The target is a HIRAN domain-containing protein from Novosphingobium, possibly a single domain of it: MPVILDRATRPGAAPINADLLPVPGGETRFLFLHGKGEFRHEIVRTSHYQPELKAIAGNGDALRRKHECIATLDLDEDHTNSRGDVTVTIDEVVIGYCPRTLTTQFREWLKRWHLSHAMVKCSAVIVTVVDRSGGNGPNYRVKIDIELPFRMTVE

The starting design is a 67-residue minibinder: NNEELEEQRKSFIEMAREFLGFSPEELEELEKALRKAIDGGVDYEEFMEAFPEFVDAVLERRARRRQ

Backbone model:
Amino acid sequence: MPVILDRATRPGAAPINADLLPVPGGETRFLFLHGKGEFRHEIVRTSHYQPELKAIAGNGDALRRKHECIATLDLDEDHTNSRGDVTVTIDEVVIGYCPRTLTTQFREWLKRWHLSHAMVKCSAVIVTVVDRSGGNGPNYRVKIDIELPFRMTVE
Amino acid sequence: NNEELEEQRKSFIEMAREFLGFSPEELEELEKALRKAIDGGVDYEEFMEAFPEFVDAVLERRARRRQ
């Protein structure tokens, strides 16, 4: 359970119940979207990020076919003709985008809840697909574990 | 059940504090409203809708005070 610090760190604030005070300082809190361990949402356009995915998934156990990790979801507001995309970042590296159906629900949910500015994370897995011929090398796919309707916590 | 609702209630308090900048008074109001909803026997979906409705009311009140 996070400890809520006294408002005395802010000028002019009166002391109140510490459980009701904001967490002070530069600590970044985030929303975590929970799933049921099914990893049902496949990230799209990962073909453009294969070197990045290899660096993330291949740095550990070379025999591992699944690499579990934490993904960050962010609204992509930098594109002039694209205002709906949700970028998926692992280890601060963009590796793809949420599928359209999840994107629509994610954007509508955050707007309705006034949380469009919050940092959002979820469980992810990088799946290594190896061709039996061995000629093309591994292909990396990414899935994320988010249930719908969204279930979230602050972490 | 009440355990799931209680966990979600705590999360809503943290969300309001951390991301919506609720004052101590606004947090106390939210706490009371969420507990009343739980005591009133709302289901999970009704409970989930109560939070953004409460936030809307707070933001509307803040806007009126600026007039």

The site combines the target's helical R112 and W113, the following loop from H114 to A118, and two largely strand segments, R29 to L31 and P149 to V154. Binder helix 1 sets M15 and F19 against target L31, L115 and V154, while helix 3 lies along target R112, W113 and H114. All structures and outcomes here are computed, and none is measured.

Round 1 makes M15Y and P24W. In helix 1, M15 touches target L31, W113, L115, M152 and V154; P24, in helix 2, has no stable contact. Predicted affinity falls sharply. Y15 keeps target L31 and L115 and hydrogen bonds to the backbone of W113 and H114, while W24 finds target L20 in a shifted pose. Tyrosine may be too bulky here, though the edits cannot be separated.

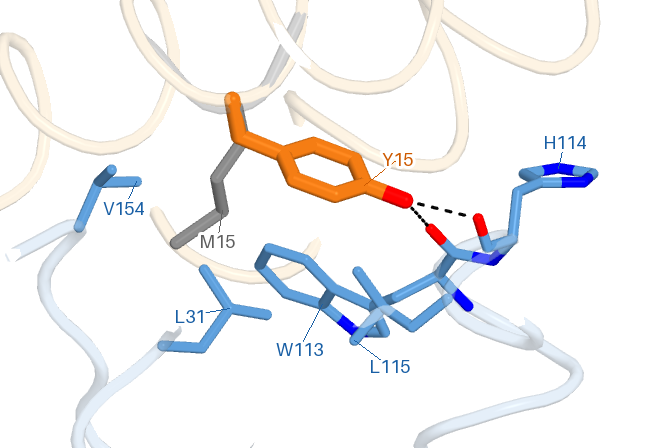
M15Y beside target L31, W113, H114 and L115, with the old side chain gray, the new one orange and target residues blue. Here and below, any dashes link polar atoms that lie close in one sampled model; the text counts only contacts that most of the models share.

Round 2 tries S11Y in helix 1, where serine only grazes target M152, T153 and V154. The variant scores below the parent sequence. Y11 rests on target T153, and binder E49 pairs with target R112, gains that do not explain the decline.

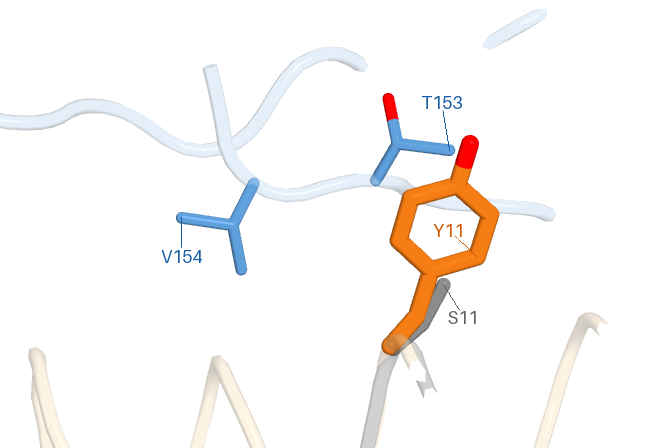
S11Y with target T153 and V154.

Round 3 pairs Q8W with E14K in helix 1. Q8 brushes target R151 and M152, while E14 forms a salt bridge with target R29 and touches V154. The pair is computed to be unfavorable. The pose moves, W8 finds no lasting partner, and K14 brings a positive charge near target R29, so repulsion probably contributes.

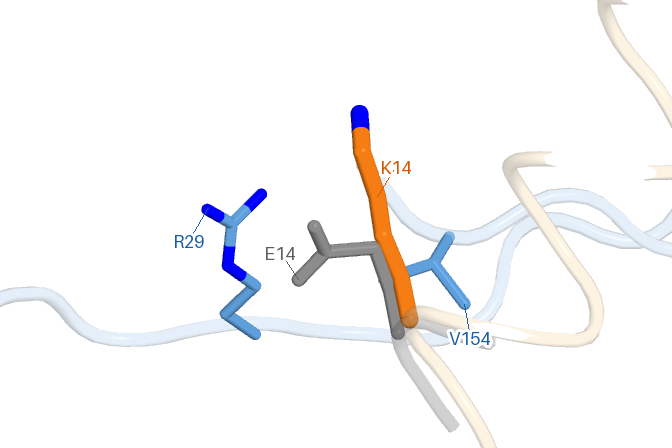
E14K with target R29 and V154.

Round 4 makes Q8Y and E14L, again replacing the glutamine near target R151 and the glutamate paired with target R29. Predicted affinity falls. In a shifted pose, Y8 hydrogen bonds to target R151 and lies along M152 and T153. L14 touches target R29 and V154 but cannot form a salt bridge, a loss that may outweigh the new contacts.

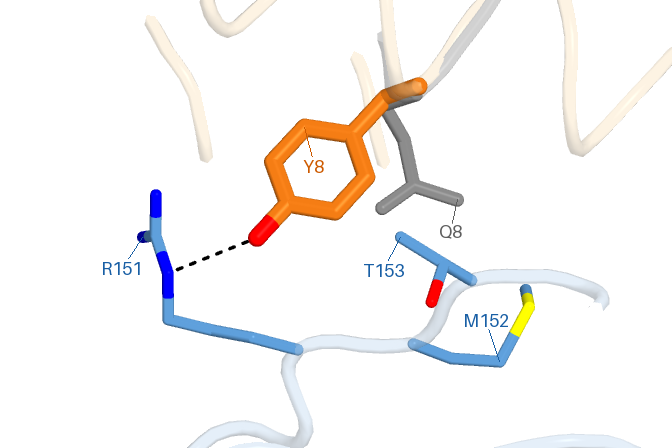
Q8Y with target R151, M152 and T153.

Round 5 combines E18R in helix 1 with D56P in helix 3. E18 forms a salt bridge with target R29, and D56 hydrogen bonds to target H114. The result scores far below the parent sequence. The binder cannot be placed reliably, so its contacts are unknown. Charge repulsion and a proline-distorted helix are both plausible causes.

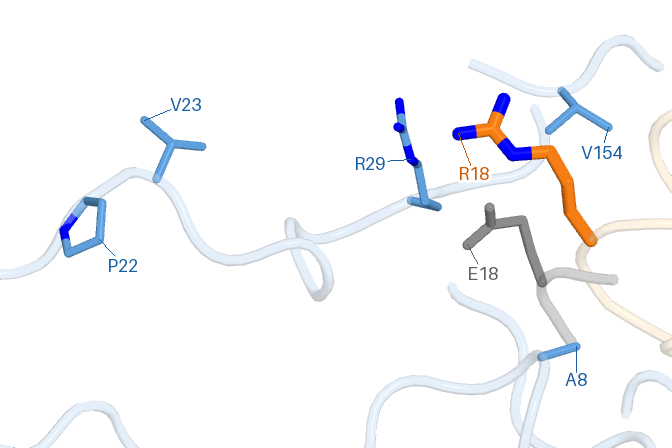
E18R with target P22, V23, R29 and V154.

Round 6 introduces P52Q and D56Y in helix 3. P52 sits against target R112 and W113, a turn from the bond between binder D56 and target H114. Predicted affinity falls steeply. Q52 keeps the proline's partners, but Y56 only skims target R112, and binder V55 leaves target H114 as the pose moves. A loosened hold on that histidine is a likely cost.

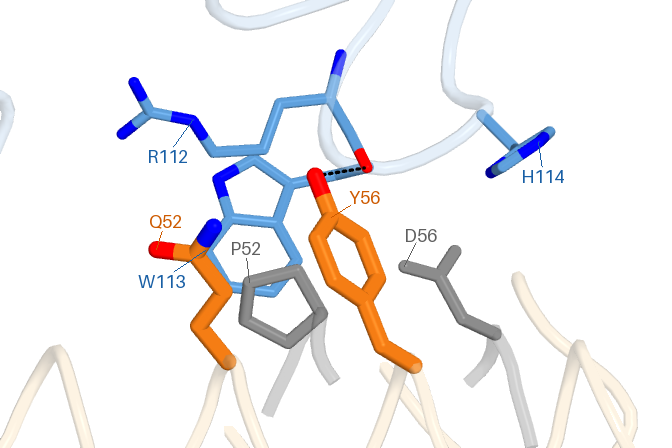
P52Q and D56Y with target R112, W113 and H114.

Round 7 makes E18V and F51P. E18 pairs with target R29, and F51, in helix 3, leans on target W113. Predicted affinity is essentially unchanged, and the parent sequence stays. V18 touches target R29 and V154, and P51 still meets W113. The shifted pose brings binder E4 and Q8 onto target R151, perhaps offsetting the lost salt bridge.

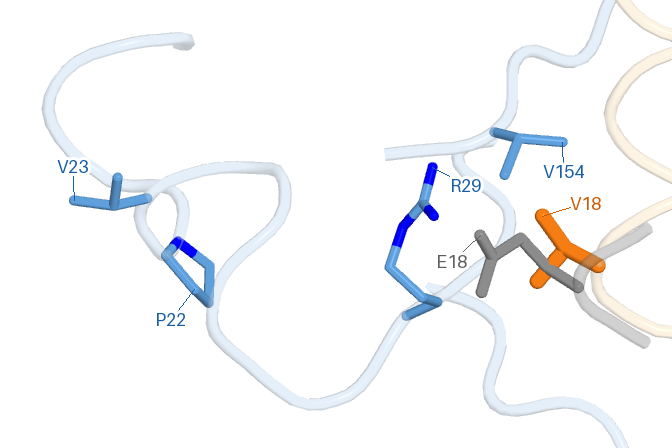
E18V with target P22, V23, R29 and V154.

Round 8 tests P52N alone, replacing the proline that rests on target R112 and W113. The edit is computed to be strongly unfavorable. N52 keeps both partners and adds a hydrogen bond to W113, yet the binder shifts and its V55 loses target H114. This suggests that proline helps position helix 3 in a way the extra bond cannot replace.

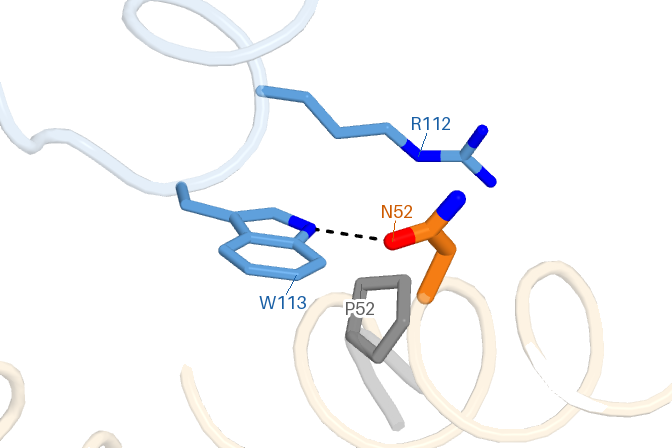
P52N with target R112 and W113.

Round 9 applies D56T to the aspartate that hydrogen bonds to target H114. It scores below the parent sequence. The pose changes and T56 hardly reaches the histidine. Since this edit stands alone, it points to the value of the aspartate's bond or charge.

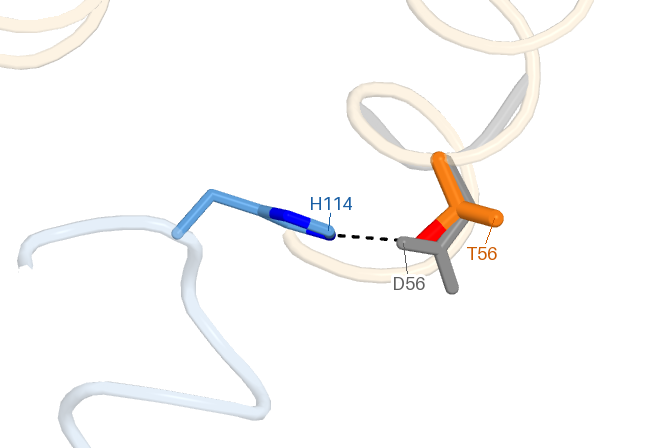
D56T with target H114.

Round 10 makes M48F and P52V in helix 3, where both original residues touch target W113 and P52 also meets R112. Predicted affinity falls. F48 moves to target P149, while V52 keeps the proline's partners. Binder L20, V55 and D56 all lose target H114, which fits a positioning role for proline, although M48F may share responsibility.

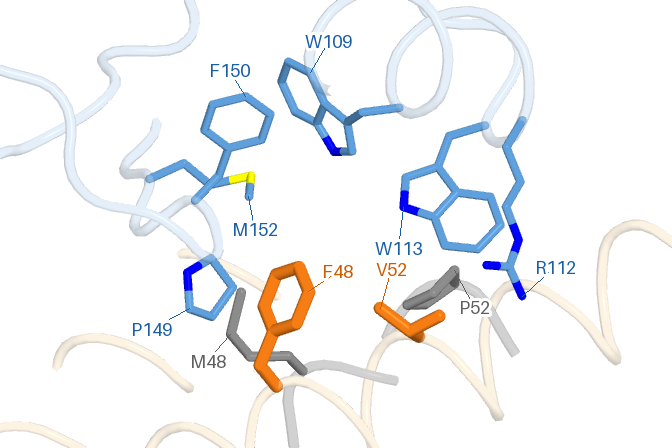
M48F and P52V with target R112, W113 and P149.

Round 11 tries M15I, replacing the methionine among target L31, W113, L115, M152 and V154. Predicted affinity rises, and this variant becomes the parent sequence. I15 keeps all those partners except W113. A compact, less flexible side chain may fit this hydrophobic patch at a smaller cost in lost motion.

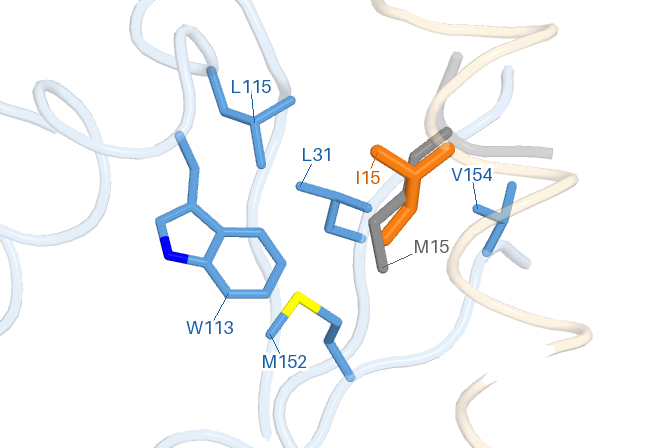
M15I with target L31, W113, L115, M152 and V154.

Round 12 adds Q8F and F51P. In the new parent sequence, Q8 hydrogen bonds to the backbone of target M152, and F51 lies on target W113. The pair is computed to be highly unfavorable. F8 loses the bond, and although P51 retains W113, binder D56 loses a salt bridge to target R112. F51P is tolerated in round 7, which casts suspicion on Q8F, but the backgrounds differ.

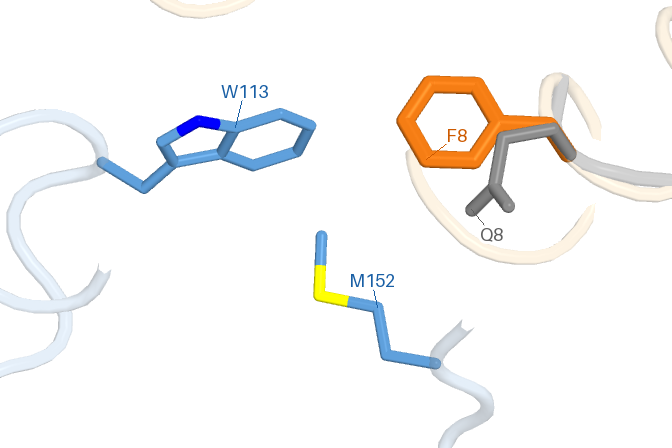
Q8F with target W113 and M152.

Round 13 makes F51L and D56L. F51 contacts target W113, while D56 bonds to both target R112 and H114. The variant scores far below the parent sequence. L51 still meets W113, but L56 can make neither polar interaction, and binder V55 slips off target H114. The contacts suggest position 56 as the larger cost.

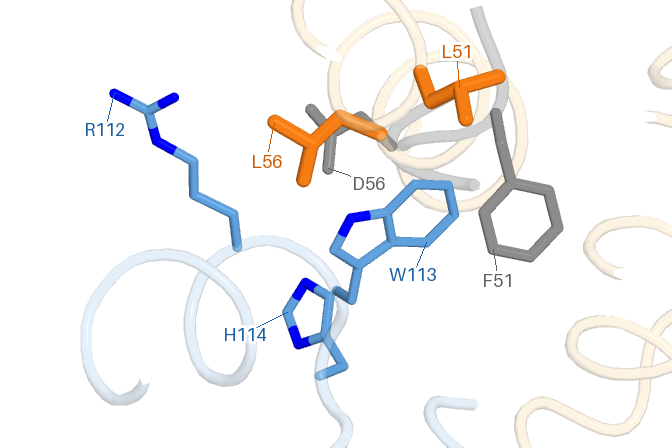
D56L and F51L with target R112, W113 and H114.

Round 14 combines Q8W and D56S, replacing the side chains that bond to the target's M152 backbone and to its R112 and H114. Predicted affinity falls. In the shifted pose, W8 has no consistent contact and S56 only brushes target H114. Losing polar links on both helices probably outweighs a new bond from binder Y44 to the target's F150 backbone.

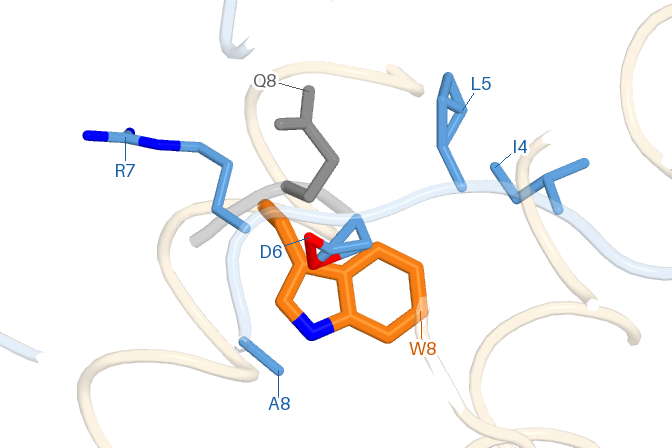
Q8W with target residues I4 through A8.

Round 15 tries F51I and V55Y in helix 3, where the old residues touch target W113 and H114 respectively. The combination is computed to be unfavorable. I51 and Y55 both settle on W113. Trading away the valine's histidine contact may hurt, as may losing the aromatic ring at binder position 51.

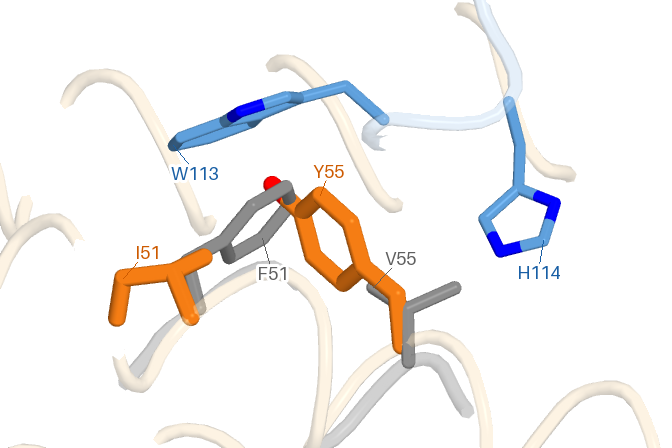
V55Y and F51I with target W113 and H114.

Round 16 makes F12Y and I15R in helix 1. F12 touches target W113, and I15 sits among target L31, L115, M152 and V154. Predicted affinity falls a long way, and no dependable binding arrangement emerges. Forcing a charge into a hydrophobic patch is the likeliest cause, though F12Y is not tested alone.

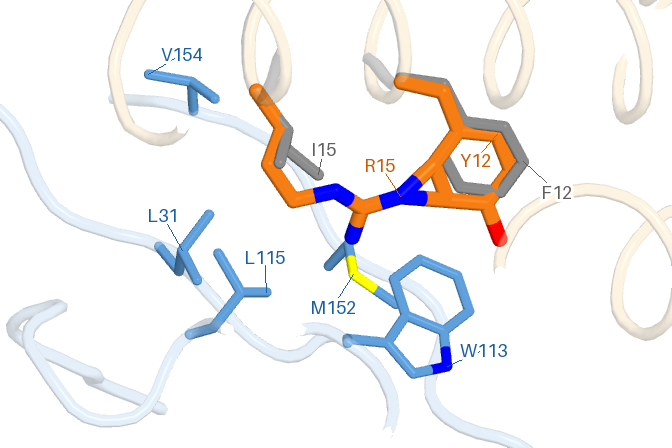
I15R and F12Y, overlaid on the parent sequence's pose, with target L31, W113, L115, M152 and V154.

Round 17 pairs I15V with D56Q. I15 fills the patch around target L31 and L115, and D56 links to target R112 and H114. The variant scores about level with the parent sequence and is not carried forward. V15 keeps only target L115, while Q56 gives up the salt bridge but preserves the hydrogen bond to H114. That bond, with a branched hydrophobic residue at binder position 15, may be enough.

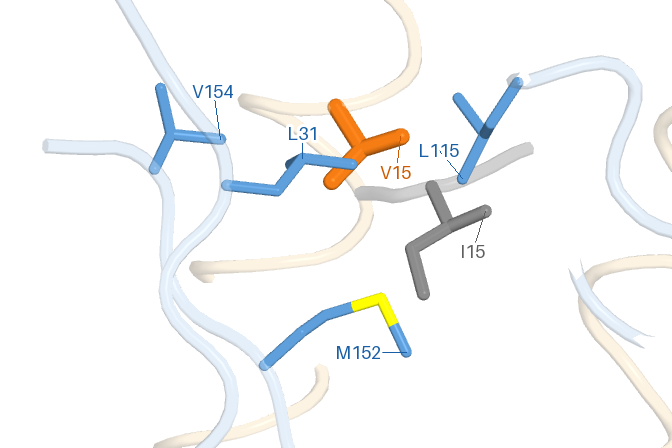
I15V with target L31, L115, M152 and V154.

Round 18 makes E7R and Y44F. E7, in helix 1, has no regular target partner, and Y44, in helix 3, touches target P149. The pair is computed to be favorable, and both edits are kept. R7 also lacks a stable contact, F44 reaches target R151 as well as P149, and binder E4 gains a salt bridge to R151. Removing the hydroxyl may let the ring sit closer, or R7 may act indirectly; neither edit is isolated.

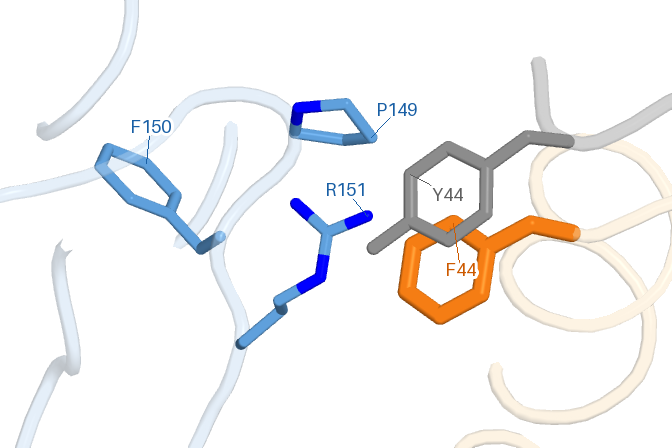
Y44F with target P149, F150 and R151.

The best design carries E7R, M15I and Y44F, and its predicted affinity is far above that of the start: NNEELERQRKSFIEIAREFLGFSPEELEELEKALRKAIDGGVDFEEFMEAFPEFVDAVLERRARRRQ

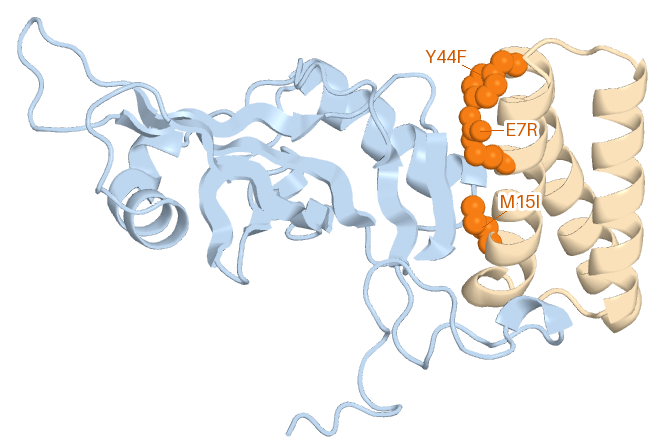
The final complex, with the target pale blue, the binder pale orange and the side chains from E7R, M15I and Y44F as orange spheres.

On binder helix 1, the predictions favor a compact, branched hydrophobic residue at position 15, with isoleucine best supported. Beside it, binder F19 spans target R29 to L31, L115, A118 and V154 and makes a backbone hydrogen bond with H117, although no edit tests it. Binder F12, M48, F51 and P52 surround target W113, while binder L20, V55 and L59 cover target H114. On helix 3, the predictions favor proline at 52 and a side chain at 56 that hydrogen bonds to that histidine, either aspartate or possibly glutamine.

At the rim, the favored design has E4 and F44 against target R151, Q8 and S11 bonded to the target's M152 backbone, and glutamates at 14 and 18 near target R29. The predictions argue against aromatic residues at binder positions 8 and 11, tyrosine or arginine at 15, positive charges facing target R29, and edits that draw helix 3 off target H114. Several of these cautions rest on paired edits, and added contacts alone are a poor guide to predicted affinity at this site.